# Tuning a minibinder against a Methylotenera DUF4440 protein

The target is a DUF4440 domain-containing protein from Methylotenera, possibly just one domain of it: MKNLDPQHEICKARRRYNDAILHRDVDAICRFFAPDYFVMTGRGVQSRGIHEQHRRWSESFSSDPIVCYRRRTTGLSVRKQFACAEERGSWAGKYFLNQRVVLVGGVYSAKWQMHENGEWLIQTEVFTTLKSFAVKA

The starting design is a 74-residue minibinder: MISVEEEVDLFVDLLLVLDKEQQKEFLKEIKKELSDPDENKEFVEELKKNKDRLDEEYEDIGEIAESILKVFEE

The predicted pose of the binder on its target:
């Protein structure tokens, strides 16, 4: 319990979250979420809870052989006394649509919450799309 | 909105999610989109500033940056 630097732990968790996406490991992805997780995606889709996230990731990976996303932390503000943190970052992703590779990216914000076992979990994420391209597959 | 410095970093993020063949197709599109030098002047200048850093940090990103910069020399 005494060796937990929140900034380091959150950055490590984000890297491991990216690795889980890269390996298409839906169970690993979902282990980073708080029970009340909420996300608003770059297309305005809203999703709440771990079960819905598990279903959405599973469906995405099963139907799209190239889908992948990466997040990169650009700023982090830890609120130790409230056991939470605010993250800002940039993101990029790709997916298959209409026989083309769609490449998208932008910025995101996230809220992390430390849970009673000392683990930092993602409570909320909001993604904003700033760039979109479609390229030949 | 984001700064031009952040736009260069986002451009790198976009490249890093792609495999090599996808990168080639993306570059064809980005060179067309960046063809107006007046509209893209700040991005091009920021990309120039970062070329040496990108060469050091990544295997191929500096070469990609160079090929984009050559579009604006003509």
């Amino acid at each position: 319990m005494k060796n937990l630097d929140p900034q380091h732990e959150i950055c490590k968790a984000r890297r491991r979250y990216n690795d889980a996406i890269l390996h298409r490991d839906v169970d690993a992805i979902c282990r980073f979420f708080a029970p009340d997780y909420f996300v608003m995606t770059g297309r305005g889709v809203q999703s709440r809870g771990i079960h819905e996230q598990h279903r959405r990731w599973s469906e995405s990976f099963s139907s799209d052989p190239i889908v992948c996303y990466r997040r990169r932390t650009t700023g982090l503000s830890v609120r130790k006394q409230f056991a939470c943190a605010e993250e800002r970052g940039s993101w990029a992703g790709k997916y298959f649509l209409n026989q083309r590779v769609v490449l998208v990216g932008g910025v995101y914000s996230a809220k992390w919450q430390m849970h009673e076992n000392g683990e930092w979990l993602i409570q909320t994420e909001v993604f904003t799309t700033l760039k979109s391209f479609a390229v030949k597959a | 909105m984001i700064s031009v410095e952040e736009e260069v970093d986002l451009f790198v993020d976009l490249l890093l999610v792609l495999d090599k063949e996808q990168q080639k197709e993306f570059l064809k599109e980005i060179k067309k989109e960046l063809s107006d030098p007046d509209e893209n002047k700040e991005f091009v200048e920021e990309l120039k500033k970062n070329k040496d850093r990108l060469d050091e940090e990544y295997e191929d990103i500096g070469e990609i940056a160079e090929s984009i910069l050559k579009v604006f020399e003509e």

All structures and binding effects described here are predictions, and none has been measured.

The site lies mostly on the target's β-strands. Gly105, Gly106 and Ala92 offer a surface with little side-chain bulk, Leu103, Leu130 and Phe133 supply hydrophobic partners, and Arg70, Arg72, Lys94 and Lys131 add positive charge. The starting binder lays Leu10, Asp13, Leu14 and Val17 of helix 1 against these strands, while Phe26 and Ile30 of its helix 2 meet target Phe133. Each mutant is built on the best design so far, the incumbent, and compared with it.

## 1. Y58E

With Y58E, predicted binding is essentially unchanged. The binder's loop residue Tyr58 has no stable partner, whereas glutamate forms a salt bridge with target Arg70. Other contacts come and go, including the loss of binder Gln22's hydrogen bond to target Lys94, so gains and losses may cancel. The starting design remains the incumbent.

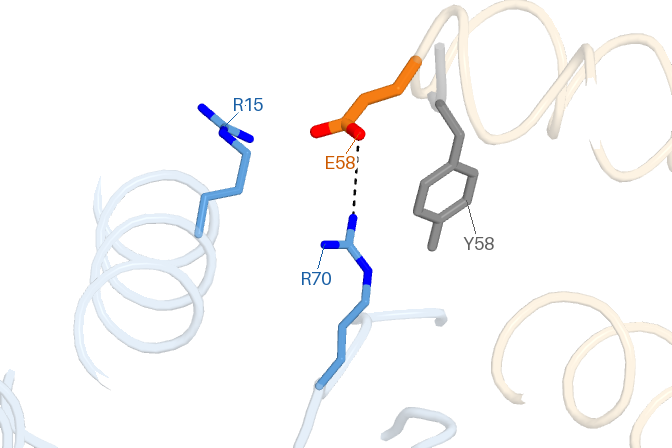
Y58E near target Arg15 and Arg70, with the old binder laid onto the new pose, the old side chain gray, the new one orange and target residues blue. In every panel, a dashed line is a polar contact in that particular model; some don't hold up in repeat predictions, and the text doesn't count them.

## 2. V17I

The predicted effect of V17I is negative. In helix 1, both residues touch target Ala92 and Gly93 and make a backbone hydrogen bond to Lys94. Isoleucine trades contact with target Cys68 for packing against Lys94, and binder Ile30 leaves target Phe133. The extra carbon may disturb how the binder sits.

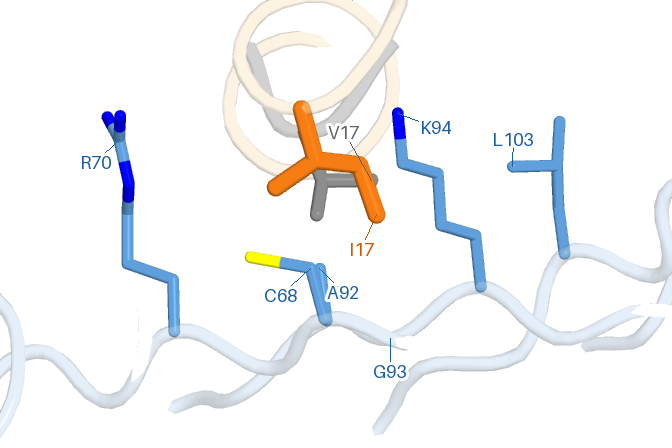
V17I beside target Cys68, Ala92, Gly93 and Lys94.

## 3. E25W

Predicted affinity is far lower with E25W. This helix 2 position rests against target Val135 and Lys136 both before and after the swap. The large ring finds no new partner, but the contacts do not explain so great a loss.

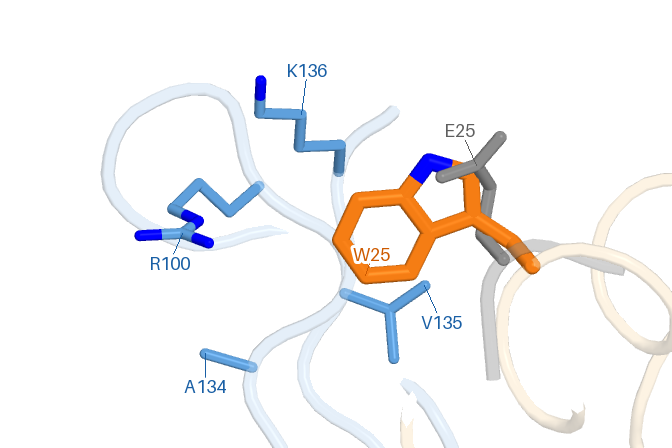
E25W with target Ala134, Val135 and Lys136.

## 4. L10H

L10H makes the modelled interaction much weaker. Binder Leu10 lies against target Gly105 and Gly106, whereas histidine only grazes Ser90, Gly106 and Leu130. Binder Ile2 and Leu14 also lose some packing. Glycines leave the strand backbone exposed, and a polar ring probably covers it less well than an aliphatic chain.

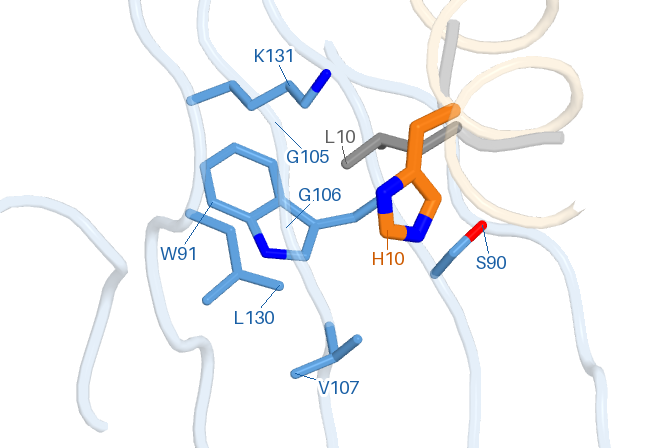
L10H among target Ser90, Gly105, Gly106 and Leu130.

## 5. D13F, E25D and E33R

The mutant carrying D13F, E25D and E33R is far inferior by the score. It cannot be placed reliably on the target. Phenylalanine cannot reproduce binder Asp13's salt bridge to target Arg72 or hydrogen bond to Ser90, a plausible cost, though the two helix 2 swaps may contribute.

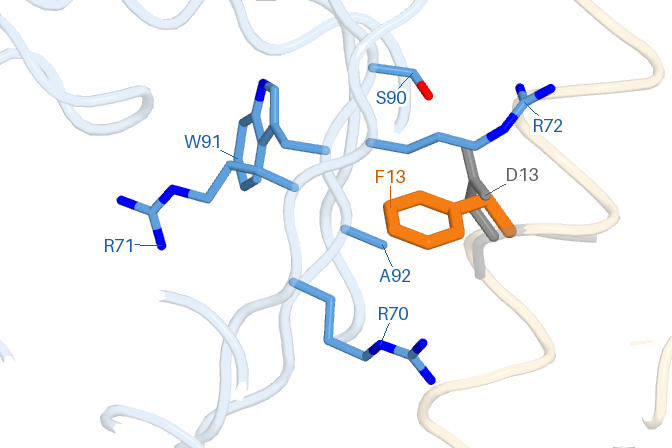
D13F with target Arg72, Ser90 and Trp91.

## 6. L18F

Predicted binding is greatly reduced by L18F. In the incumbent, Leu18 sits in the loop after helix 1 and touches target Leu103. A rigid ring may fit poorly there, but the mutant's binding geometry is too uncertain to confirm this.

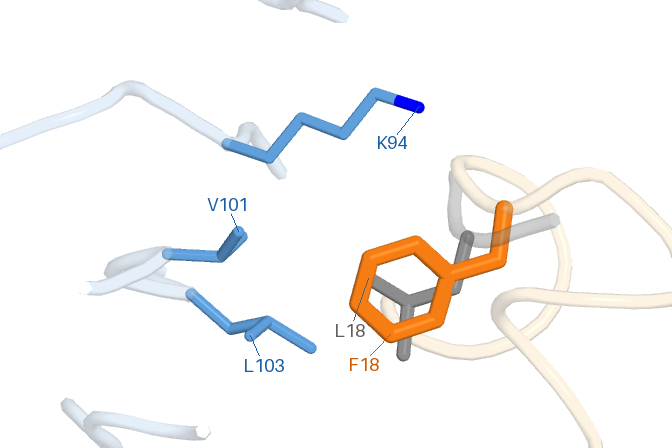
L18F near target Lys94, Val101 and Leu103.

## 7. I2A, L10F and Q22N

Together, I2A, L10F and Q22N have a strongly negative predicted effect. No dependable bound arrangement emerges. The swaps shorten the side chains that meet target Leu130 and Lys94 and enlarge the one over Gly105 and Gly106. Any of them could be responsible.

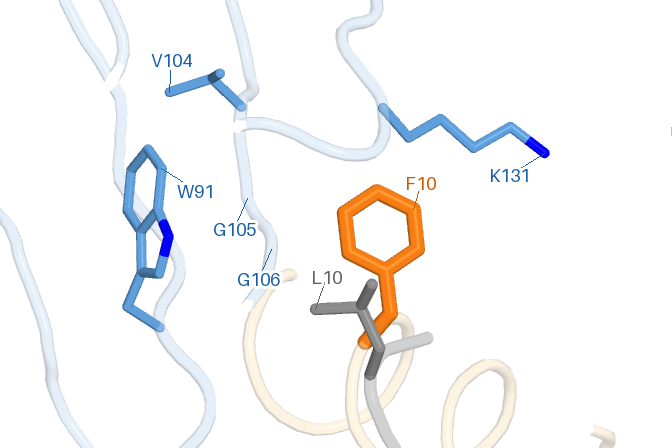
L10F with target Gly105, Gly106 and Lys131.

## 8. E7A

E7A leaves predicted affinity far lower. Glu7, in binder helix 1, has no lasting target contact in the incumbent, yet the mutant's placement becomes uncertain. The contacts offer no explanation, although losing a negative charge facing a basic site might matter.

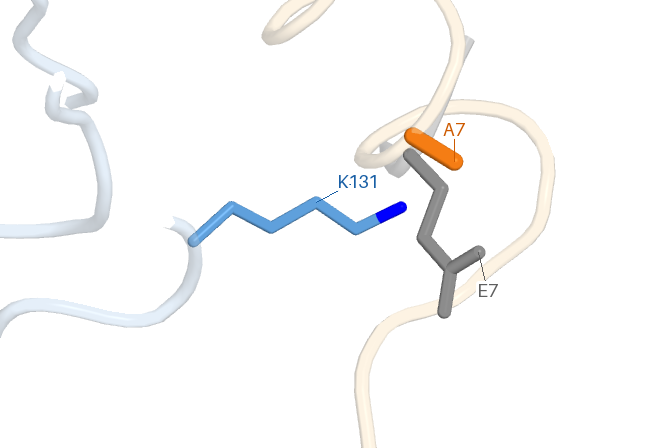
E7A and target Lys131.

## 9. E7F, L10V and L14A

The modelled interaction gets much weaker with E7F, L10V and L14A. Binder Phe7 gains packing against target Lys131, and Val10 still covers the glycine pair. Binder Ala14, however, keeps target Leu103 while losing Ala92 and Val104. Thinning this helix face may leave it underpacked, though no swap is isolated.

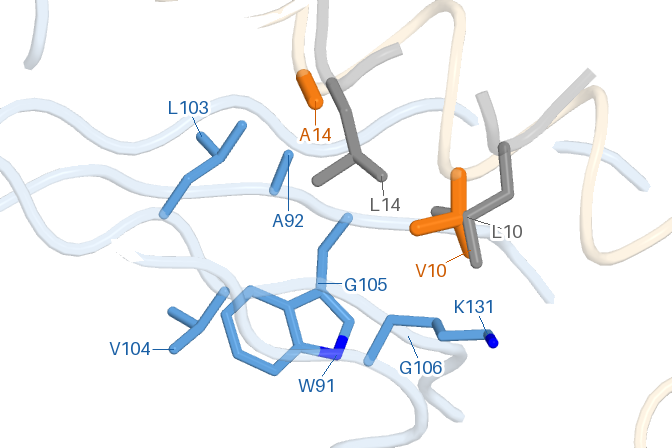
L10V and L14A opposite target Ala92, Leu103, Val104, Gly105 and Gly106.

## 10. E7I, V17I and E29Q

Combining E7I, V17I and E29Q sharply reduces predicted binding. The new contacts cannot be assigned with confidence. V17I is already unfavorable alone, and the other swaps remove negative charges from binder Glu7 and from Glu29, which only brushes target Ala134 and Val135 from helix 2.

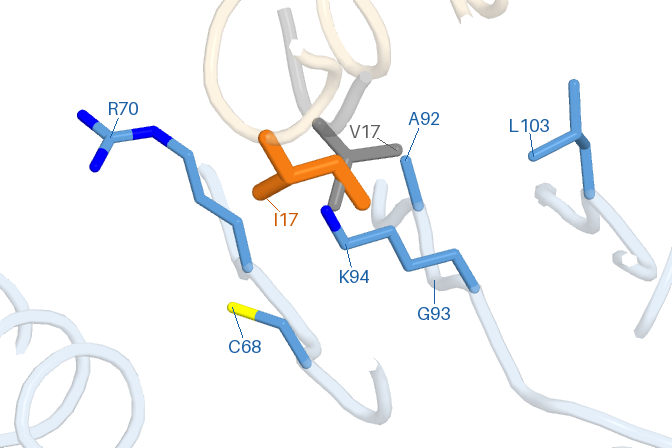
V17I with target Cys68, Ala92, Gly93 and Lys94.

## 11. D13Q

D13Q is inferior to the incumbent by the score. Glutamine hydrogen-bonds to target Arg70 and lies against Arg72 and Ser90, but gives up aspartate's salt bridge to Arg72 and hydrogen bond to Ser90. A short, charged side chain seems to suit this spot better than a longer, neutral one.

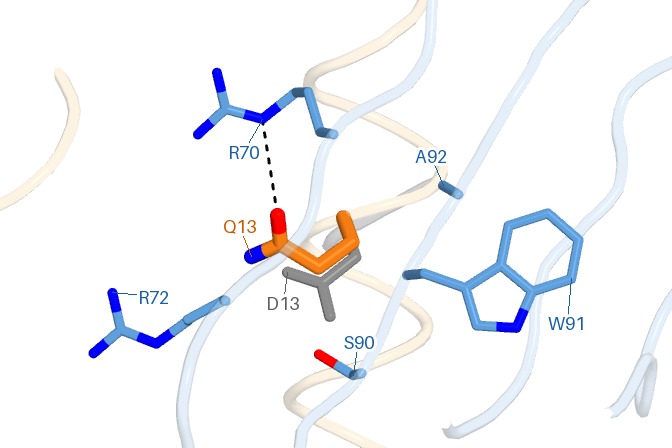
D13Q among target Arg70, Arg72 and Ser90.

## 12. E33S

For E33S, the predicted effect is strongly negative. Binder Glu33 makes only glancing contact with target Phe133, and serine has no persistent partner. That small change, accompanied by new contacts elsewhere, does not account for the size of the drop.

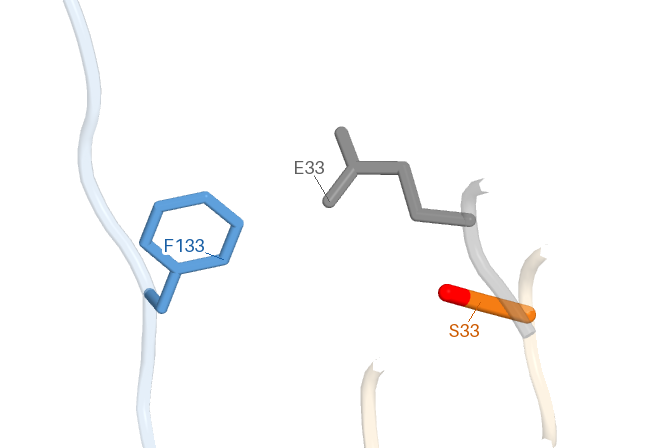
E33S and target Phe133.

## 13. D9E, L14M and Y58E

Predicted binding is improved by D9E, L14M and Y58E, and this mutant becomes the incumbent. In binder helix 1, Asp9 scarcely reaches target Arg72, while the longer Glu9 makes a salt bridge and a backbone hydrogen bond with it. Flexible Met14 keeps leucine's target partners, Ala92, Leu103 and Val104, and adds Lys131 and Phe133. Binder Glu58 again pairs with target Arg70.

Since Y58E alone is neutral, the added reach at position 9 or 14 probably matters, but the swaps may also depend on one another. All three are carried forward.

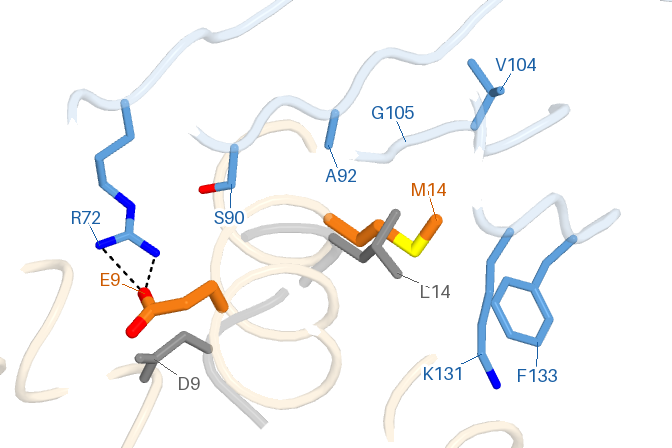
L14M and D9E with target Arg72, Ala92, Val104, Lys131 and Phe133.

## 14. L10R, L18F and I61T

Against the new incumbent, L10R, L18F and I61T give far lower predicted affinity. The binder shifts, and its position 10 leaves target Gly105 and Lys131 for Arg72 and the backbone of Thr73. Binder Phe18 spreads onto target Ala92, Gly93 and Lys94, while Thr61 in helix 4 loses isoleucine's faint contact with target Arg70 and Arg72. The cost of burying a charge at position 10 could drive the shift, though L18F is also unfavorable alone.

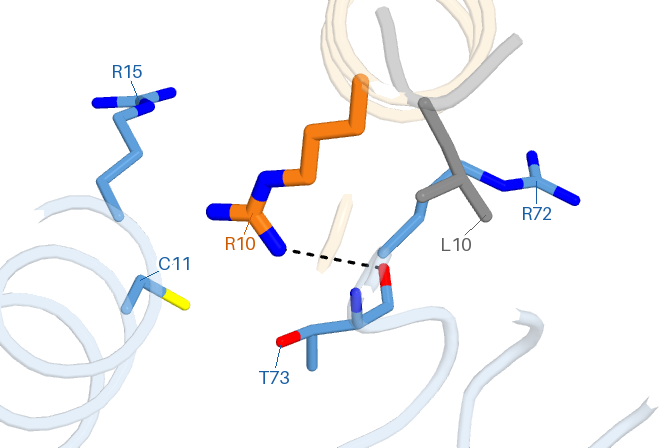
L10R near target Cys11, Arg15, Arg72 and Thr73, with the old binder laid onto the new pose.

## 15. E57Y

E57Y greatly weakens the modelled interaction. Glu57, in binder helix 3, forms a salt bridge with target Arg72, whereas tyrosine finds no stable partner. The bridge from binder Glu7 to target Lys131 also disappears. Packing gained elsewhere apparently cannot replace these charge pairs.

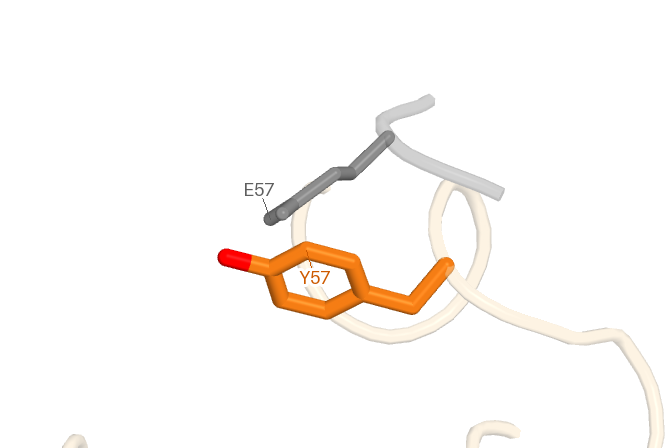
E57Y, with the old binder laid onto the new pose and no target residue close enough to draw.

## 16. L16I, E33R and I61V

With L16I, E33R and I61V, predicted binding is reduced. Binder position 16, in helix 1, still touches target Arg70, while Val61 makes no lasting contact. Binder Arg33 keeps target Phe133 but loses the salt bridge that Glu33 makes with Lys131 in this incumbent. Binder Glu57 and Glu58 lose their bridges too, so poorer charge pairing is a plausible cause.

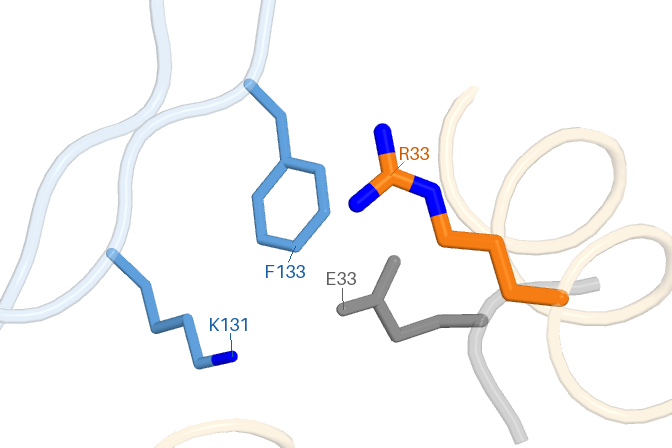
E33R beside target Lys131 and Phe133.

## 17. L10I

Predicted affinity is higher with L10I, which joins the incumbent. Isoleucine retains leucine's contacts with target Gly105 and Lys131 and adds Gly106 and Leu130. Nearby, binder Glu6 meets target Val107, and binder Glu7 and Phe11 settle against target Lys131. The two side chains are isomers, so the gain probably comes from shape: branching closer to the backbone may fit this shallow surface better.

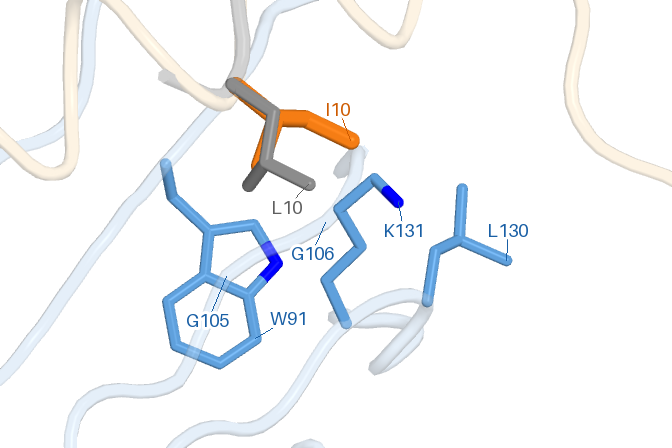
L10I with target Gly105, Gly106, Leu130 and Lys131.

## 18. F11E, D13Q and M14L

The predicted effect of F11E, D13Q and M14L is strongly negative. In binder helix 1, Glu11 gains a salt bridge to target Lys131, but positions 11 and 14 both lose target Phe133. Binder Gln13 forfeits the bridge to target Arg72 and hydrogen bonds to Ser90 and the Trp91 backbone. The new charge pair seems insufficient to offset these losses, and the incumbent stays.

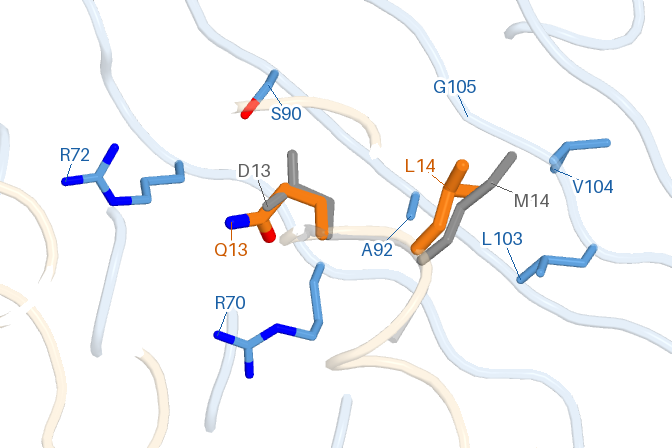
M14L and D13Q with target Arg72, Ser90, Ala92, Leu103 and Val104.

## What the predictions favor

The best design carries D9E, L10I, L14M and Y58E, has a confidently predicted interface, and is far superior to the start by the score: MISVEEEVEIFVDMLLVLDKEQQKEFLKEIKKELSDPDENKEFVEELKKNKDRLDEEEEDIGEIAESILKVFEE

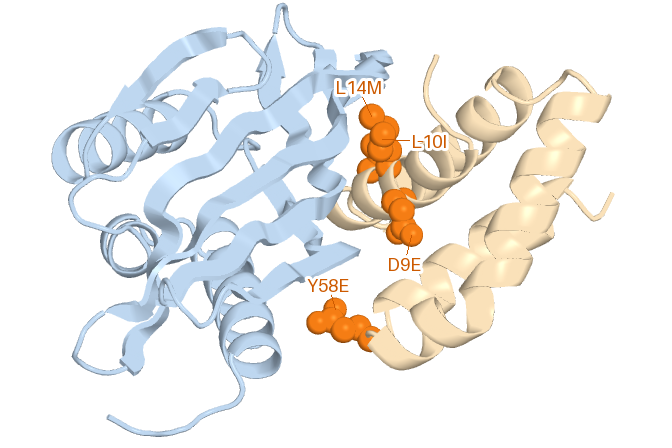
The whole final complex, with the target pale blue, the binder pale orange and side chains that differ from the start as orange spheres.

The predictions favor a closely fitted hydrophobic face on binder helix 1. Isoleucine does best of the residues tried at position 10, over target Gly105 and Gly106, and valine is preferred to isoleucine at 17. In the following loop, leucine is preferred to phenylalanine at 18. Binder Met14, Phe11 and Phe26 gather around target Phe133, though their individual contributions are not isolated.

Around that face, the predictions favor acidic side chains. Binder Glu9, Asp13 and Glu57 pair with target Arg72, binder Glu7 and Glu33 with target Lys131, and binder Glu58 with target Arg70. Single swaps support keeping the acids at 7, 13, 33 and 57, whereas Glu58 is neutral alone and Glu9 is tested only in combination.

The changes to avoid are removing those supported acids, placing histidine at binder position 10, and putting large rings at 18 or 25. Shrinking position 14 or putting a charge at 10 also looks risky, although that evidence comes only from combined swaps.